A phenylalanine projecting from a helix is the landmark of this site on thioredoxin domain-containing protein 17 from Triatominae, the target of a 65-residue minibinder. All structures here are computed, and each mutation's effect is inferred from the predicted interface rather than measured.

Target: MLVKSQTVSDYEGFQKIIKNLEDKGESAVLIISGSRDETGKSWCPDCVKGIFFFFVNNKPFYAEPVVEKYLSTKITKHLNLVRIELEYHYFKDPKNPFRTSSKVRLTRIPTLMFWPGIKRLEENECGNDELLDLFFEDYIS

Starting binder: QMFNPSEEDVAAVREFLRLSKAGDEAGAREVMRRQAARSENPELREFLAPNADVVIEDDRRKRAQ

Folding the sequences together gives this model.
Amino acid sequence: MLVKSQTVSDYEGFQKIIKNLEDKGESAVLIISGSRDETGKSWCPDCVKGIFFFFVNNKPFYAEPVVEKYLSTKITKHLNLVRIELEYHYFKDPKNPFRTSSKVRLTRIPTLMFWPGIKRLEENECGNDELLDLFFEDYIS
Amino acid sequence: QMFNPSEEDVAAVREFLRLSKAGDEAGAREVMRRQAARSENPELREFLAPNADVVIEDDRRKRAQ
Repeated sequence: MLVKSQTVSDYEGFQKIIKNLEDKGESAVLIISGSRDETGKSWCPDCVKGIFFFFVNNKPFYAEPVVEKYLSTKITKHLNLVRIELEYHYFKDPKNPFRTSSKVRLTRIPTLMFWPGIKRLEENECGNDELLDLFFEDYIS
Repeated sequence: QMFNPSEEDVAAVREFLRLSKAGDEAGAREVMRRQAARSENPELREFLAPNADVVIEDDRRKRAQ
């Protein structure tokens, strides 16, 4: 399997995975998006409503299915995928470490970014096949 | 694409929100039920539709304040 994926829900889990990859001299692609489990375990009406408002503004909260389908059909080289799935209240917290980290600087979801690297796609860009082709150009040709 | 909702999906969810805010709870449920039955968008079917009552209940509570 060309894509090796791992999933975390917080910054501490992210740090452990990234340290392991860096110790091996390996890079990753991060996909930062919303957790699908947040309403089944929390009675947070504002969280639920926020996701409804993301939807009507064409800002999908869940990017993983599109990116994963793209990868399964287009990737020709080995890739580490780190899925960072954030609950709504965690994402909105201005103090969450993904936002305060100078290396991640999370502002919008979904976010697709190289680690290490500067290539980044945000929001609707993550569903644009032409932008995905450019983002993943070294892995699809 | 599954990532991008159809115009019909967006219009239905927008109408759901309007009806819920206006207190038309039955209308809100029907709009969401109808769209969930025909939509191919997994976010709408697997998240929005099952949680429509959370929104309706919250709007009801806020009208009572």

That residue is target Phe55, which forms a hydrophobic patch with Ile51, Phe52 and Val56. The binder's first and third helices cover it, while the fourth reaches target Pro45 and Lys49. Each trial mutates the best binder so far, called the reference.

Trial 1 makes Val10Ile in helix 1, against target Val56, and Phe47Tyr in helix 3, against target Ile51 and Tyr62. The result is a predicted gain, and both are kept. Ile10 holds the same contact, while Tyr47 also reaches target Arg36 and Val48, and binder Asn4 meets target Tyr70. A hydroxyl may suit the patch's polar rim, though neither mutation is tested alone.

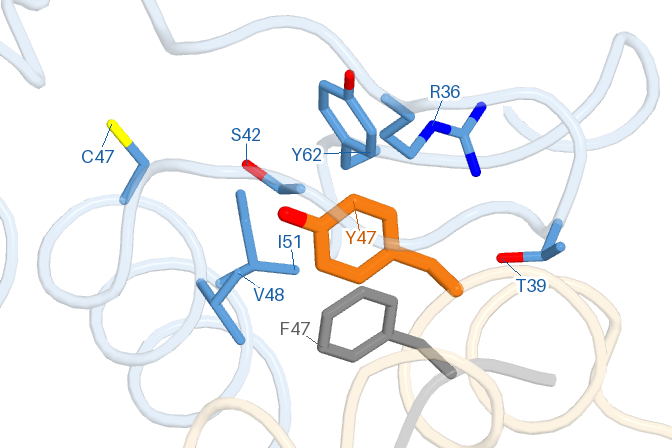
Phe47Tyr, with the old side chain gray, the new one orange, and target residues including Arg36, Val48, Ile51 and Tyr62 blue. These views use one predicted model apiece and draw its polar contacts as dashes; only those that persist from model to model count as bonds in the text.

Trial 2 pairs Phe3Gln with Leu44Val. Phe3, in the N-terminal loop, lies on target Val66, Lys69 and Tyr70, and Leu44 touches target Phe55. This is expected to be a weaker binder. Val44 keeps its partner but Gln3 finds none, suggesting that the ring helps hold the loop down.

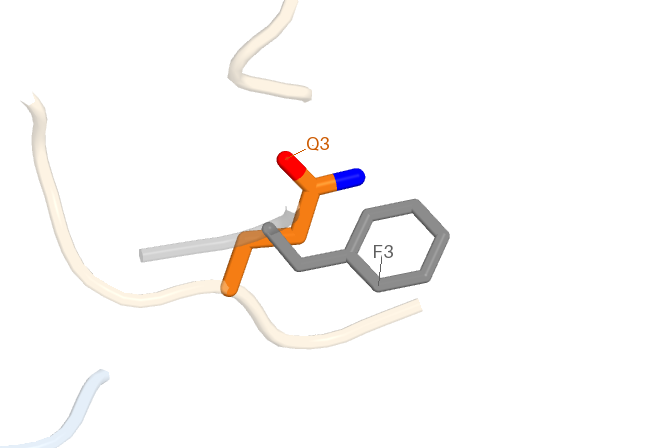
Phe3Gln, with the old binder overlaid on the new pose.

Trial 3 combines Ala26Arg, off the interface in helix 2, with Tyr47Ile, whose ring spans target Arg36, Val48, Ile51 and Tyr62. A large predicted loss follows, and the binder cannot be placed reliably. The ring's reach may matter in this reference, but Arg26 could also contribute.

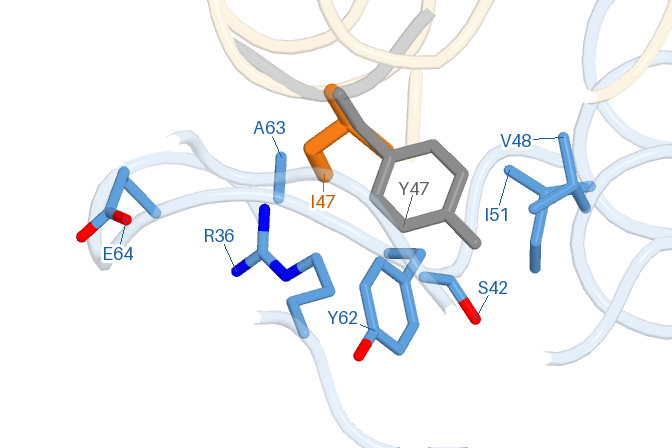
Tyr47Ile overlaid on the earlier pose, near target Arg36, Val48, Ile51 and Tyr62.

Trial 4 makes Gln1Asn, Pro5Arg and Glu43Phe. Gln1 grazes target Thr73, Pro5 rests on target Phe55 and Tyr70, and Glu43 meets target Phe55 and Ala63. Binding is predicted to weaken. Arg5 hydrogen-bonds to target Asn58 and the backbone of Phe54 and Phe55, and Phe43 covers target Ile51 and Phe55. However, binder Val13 leaves target Phe52 and binder Arg14 loses its hydrogen bond to target Val56, which may outweigh the additions.

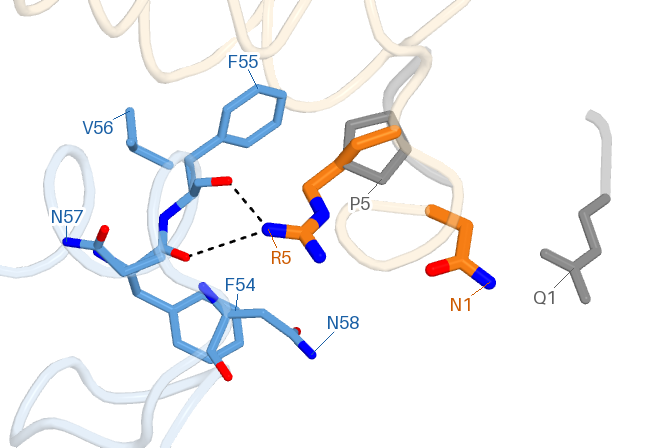
Pro5Arg and Gln1Asn, with target Phe54, Phe55 and Asn58.

Trial 5 tries Asn4Val, beside target Tyr70, and Asp53Trp, at a helix 4 position with no steady partner. The variant is expected to be a much weaker binder. Its placement is uncertain, so contacts cannot explain why.

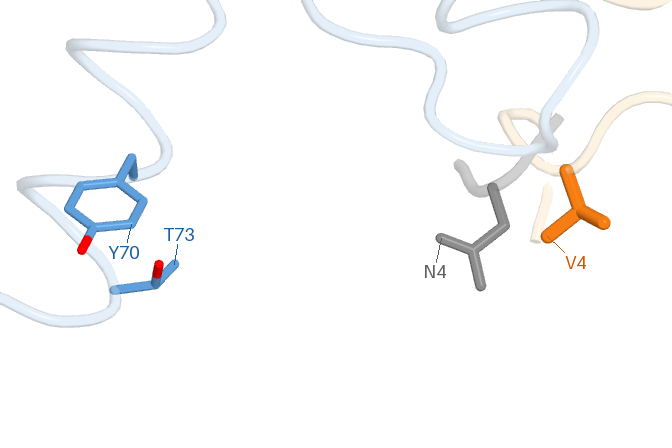
Asn4Val with target Tyr70 and Thr73.

Trial 6 removes two acids through Glu46Ala and Asp58Ile. Glu46 sits near target Glu64, while Asp58 touches target Pro45 and forms a salt bridge with target Lys49, close to target Asp46. The predicted loss is large, with no dependable binding mode. Losing the bridge plausibly costs more than easing acid-to-acid repulsion returns.

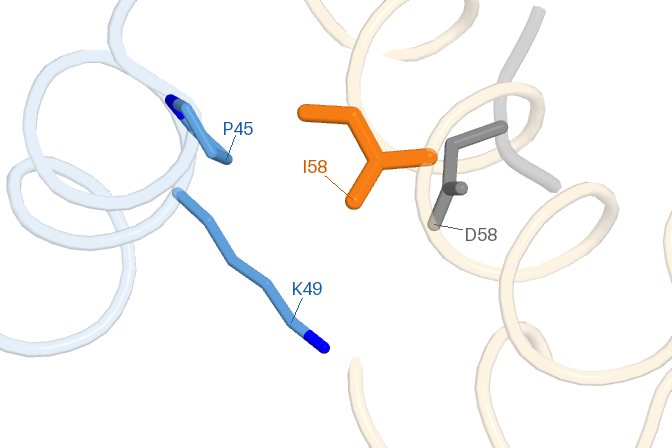
Asp58Ile with target Pro45 and Lys49.

Trial 7 introduces Pro5His, against target Phe55 and Tyr70, and Lys62Met, where the lysine pairs with target Asp46 but also lies near target Lys49. Predicted binding is about unchanged, so the reference stays. His5 keeps target Phe55 and adds a backbone hydrogen bond to target Asn58, while Met62 has no lasting contact. The lysine's attraction and repulsion may roughly cancel.

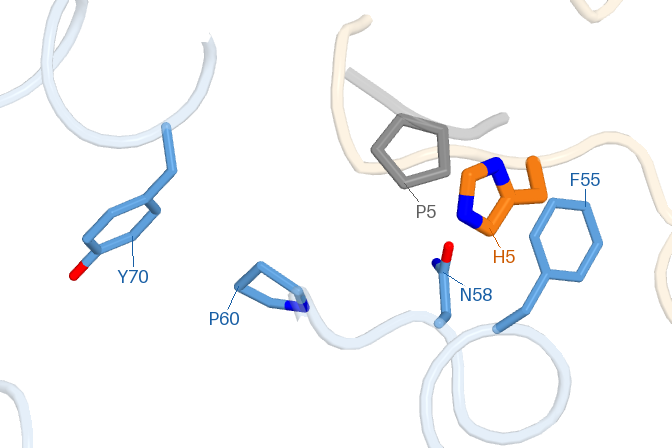
Pro5His with target Phe55, Asn58, Pro60 and Tyr70.

Trial 8 joins Lys62Met to Asp58Met, replacing the salt-bridge partners of target Asp46 and Lys49, respectively. A much weaker binder is expected, and no trustworthy complex emerges. Since Met62 is tolerated in trial 7, the missing Asp58 carboxylate is the likelier cause.

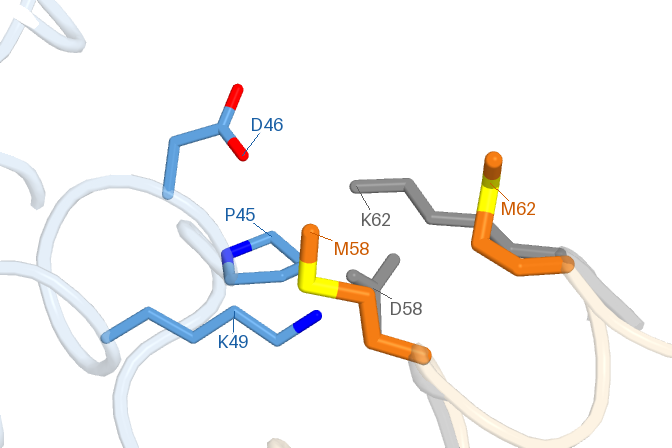
Asp58Met and Lys62Met overlaid on the earlier pose, with target Pro45, Asp46 and Lys49.

Trial 9 makes Arg14Met, Tyr47Gln and Lys62Tyr. Arg14 bonds to the backbone of target Val56, Tyr47 covers the rim around target Ile51, and Lys62 pairs with target Asp46. Together they bring a predicted loss. Met14 touches target Val56 without the hydrogen bond, Gln47 reaches only target Pro65, and Tyr62 disengages. Any of these could contribute.

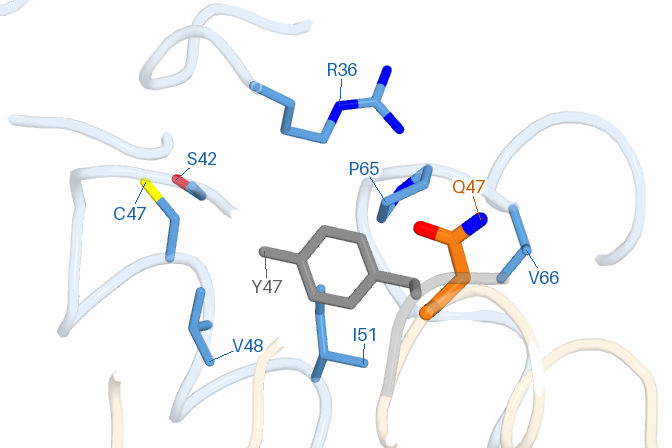
Tyr47Gln with target Arg36, Val48, Ile51 and Pro65.

In trial 10, Arg14Leu replaces the hydrogen-bond donor to target Val56, and Asp58Gln the acid facing target Lys49. Predicted binding falls sharply, leaving the binder's position unresolved. Every neutral replacement of Asp58, now including a polar one, accompanies a large loss. That points to its charge, although each comes with another mutation.

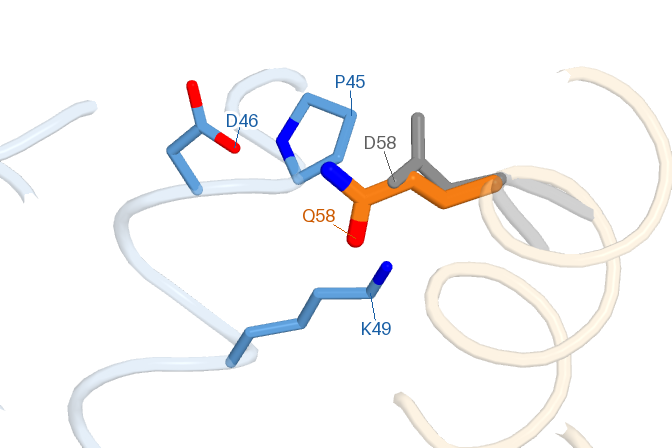
Asp58Gln overlaid on the earlier pose, with target Pro45, Asp46 and Lys49.

Trial 11 applies Phe16Tyr and Leu17Lys, both on target Phe52, and Pro42Ile, on target Val66. This too is a large predicted loss, without a reliable complex to inspect. Polar groups may be costly to bury against target Phe52, or the proline may help start helix 3.

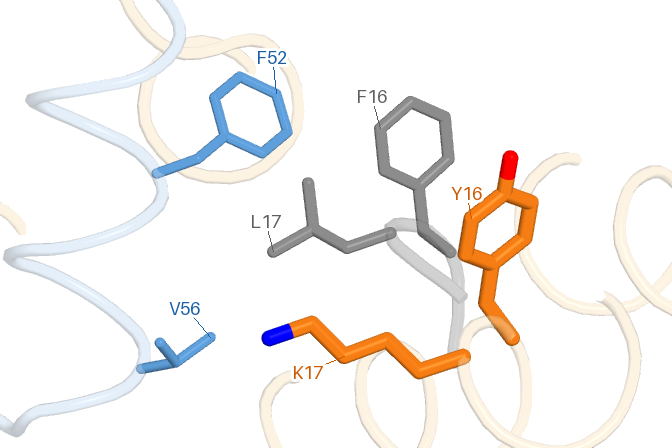
Leu17Lys and Phe16Tyr overlaid on the earlier pose, with target Phe52 and Val56.

Trial 12 combines Asn4Asp and Pro5Arg, in the loop along target Tyr70 and Phe55, with Tyr47Ile at the rim around target Ile51. The design is expected to bind far more weakly. Arg5 again bonds to the target backbone, and binder Arg14 again loses its own bond. Asp4 loses its contact and Ile47 retains only target Ile51, so several costs probably add up.

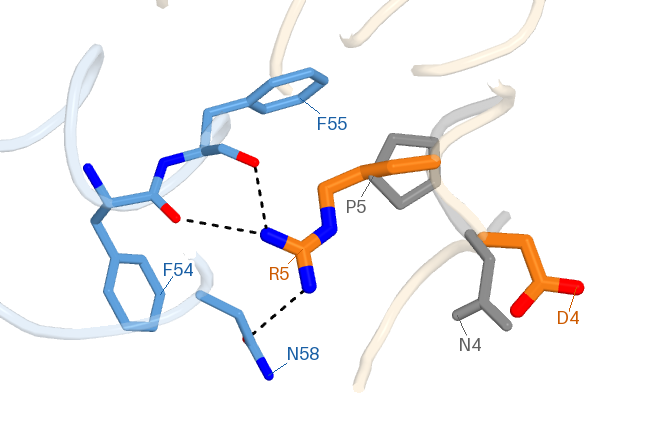
Pro5Arg and Asn4Asp, with target Phe54, Phe55 and Asn58.

Trial 13 makes Glu43Phe, Val54Thr and Val55Ile. Glu43 touches target Phe55 and Ala63, Val54 touches target Pro45 and Val48, and Val55 touches target Lys49 and Phe52. A stronger binder is expected, and it becomes the reference. Phe43 lies across target Ile51, Phe55, Pro65 and Val66. Thr54 adds a hydrogen bond to the backbone of target Ser42, Ile55 adds target Val48, and binder Glu57 pairs with target Lys41. Better nonpolar coverage and new polar links may both help, but Phe43 also appears in trial 4's loss, so it guarantees nothing.

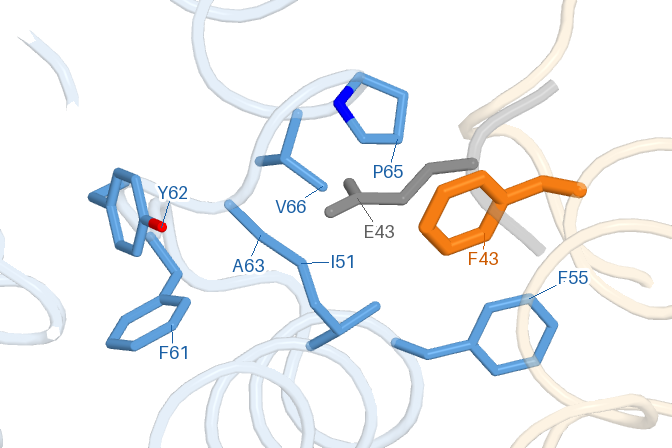
Glu43Phe with target Ile51, Phe55, Pro65 and Val66.

Trial 14 tests Asn51Trp and Arg61Met. Asn51, in the loop before helix 4, hydrogen-bonds to the backbone of target Gly40 and Ser42, while Arg61 only brushes target Pro45. The outcome is a large predicted loss. Trp51 rests against the target from Lys41 to Phe52 but makes neither bond, and Met61 has no steady partner. Bulk seems a poor substitute for a well-placed amide.

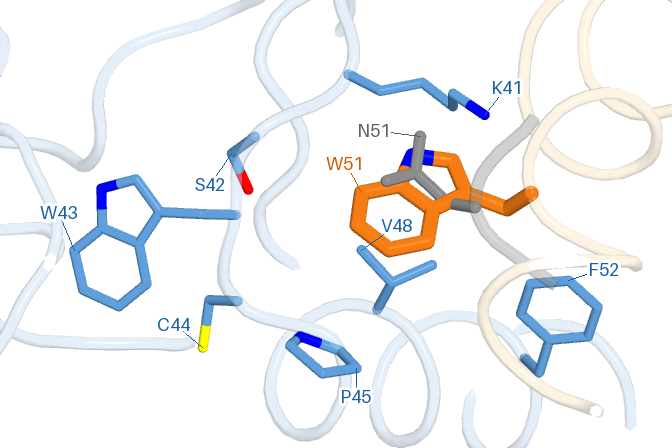
Asn51Trp with target Lys41, Ser42, Pro45, Val48 and Phe52.

Trial 15 brings Tyr47Ile together with Leu48Val. Tyr47 now contacts target Arg36, Ile51 and Pro65, and Leu48 contacts target Ile51, Phe52 and Phe55. The prediction stays about level, and neither is adopted. Ile47 gives up target Arg36, and Val48 gives up target Ile51. Unlike in trials 3 and 12, binder Phe43 covers neighboring surface, perhaps making the tyrosine dispensable, though the accompanying mutations also differ.

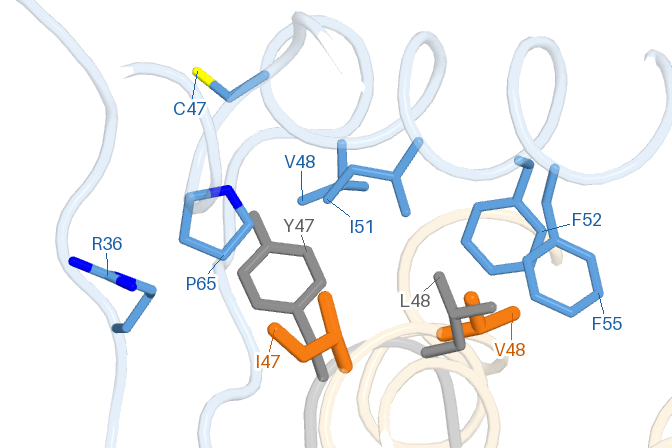
Tyr47Ile and Leu48Val with target Ile51, Phe52, Phe55 and Pro65.

Trial 16 makes Val13Leu, over target Phe52, Phe55 and Val56, and Asn51Tyr, at the amide bonded to target Gly40 and Ser42. Weaker binding is expected. Tyr51 preserves only the bond to target Ser42. Leu13 keeps its partners, but binder Asp9 leaves target Phe55 and binder Arg14 loses its hydrogen bond. Either looser loop bonding or crowding along helix 1 could be responsible.

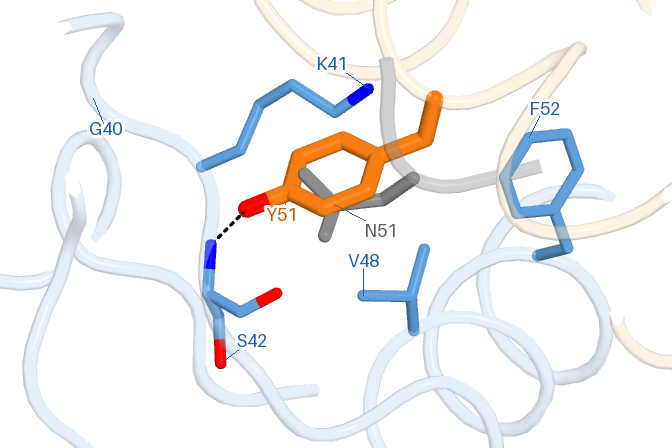
Asn51Tyr with target Gly40, Lys41, Ser42 and Val48.

Trial 17 tries Val13Ile on that same hydrophobic patch, with the reversion Ile55Val against target Val48, Lys49 and Phe52. No clear change is predicted, and the reference stands. Val55 loses target Val48, and Ile13 loses target Phe52, which binder Met32 now touches. This hints that trial 13's gain owes more to Phe43 or Thr54 than to Ile55.

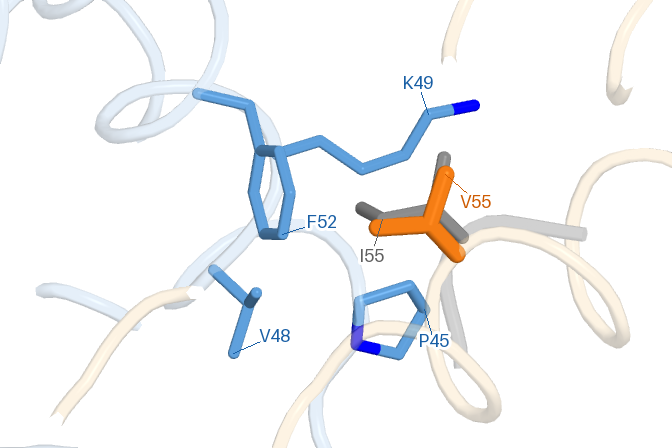
Ile55Val with target Pro45, Val48, Lys49 and Phe52.

Trial 18 makes Leu44Phe and Leu48Ile. Both leucines touch target Phe55, and Leu48 also meets target Ile51 and Phe52. The pair gives a predicted gain and is carried forward. Both new residues stay on target Phe55, Ile48 lets go of target Ile51, and binder Phe43 extends to target Phe54. A snugger aromatic cluster is plausible, though these small contact changes do not settle the cause.

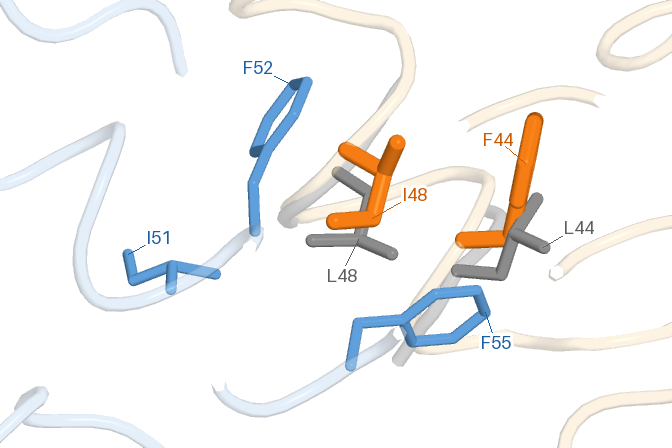
Leu48Ile and Leu44Phe with target Ile51, Phe52 and Phe55.

That design is the best overall and is expected to be a much stronger binder than the start. It carries Val10Ile, Glu43Phe, Leu44Phe, Phe47Tyr, Leu48Ile, Val54Thr and Val55Ile, and its interface is confidently predicted.

Final binder: QMFNPSEEDIAAVREFLRLSKAGDEAGAREVMRRQAARSENPFFREYIAPNADTIIEDDRRKRAQ

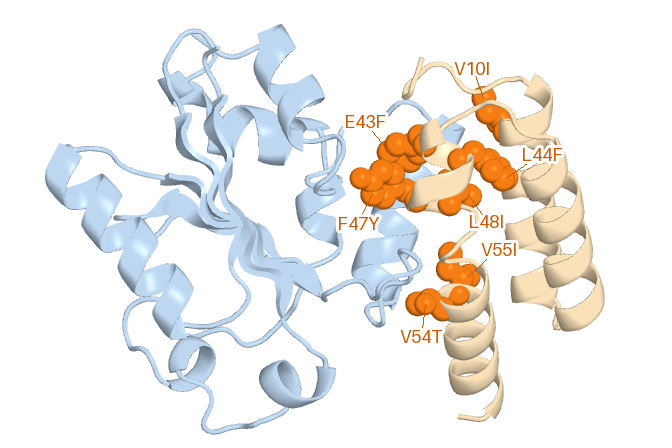
The final complex, with the target pale blue, the binder pale orange, and side chains changed from the start as orange spheres.

The predictions favor a nonpolar face around target Phe52 and Phe55, built from binder positions 13, 16, 17, 43, 44 and 48, with a ring at position 3 reaching target Val66. Tyrosine suits binder position 47, though it appears less necessary once Phe43 is present.

Around that core they favor specific polar partners: binder Asp58 for target Lys49, binder Asn51 and Thr54 for the backbone of the target's Gly40 to Ser42 loop, and binder Arg14 for the backbone of target Val56. Because the mutations come in groups, these assignments remain inferences. The binder changes they argue against most are neutralizing Asp58, replacing Asn51 with a bulky aromatic, and, more tentatively, putting polar or charged side chains against target Phe52.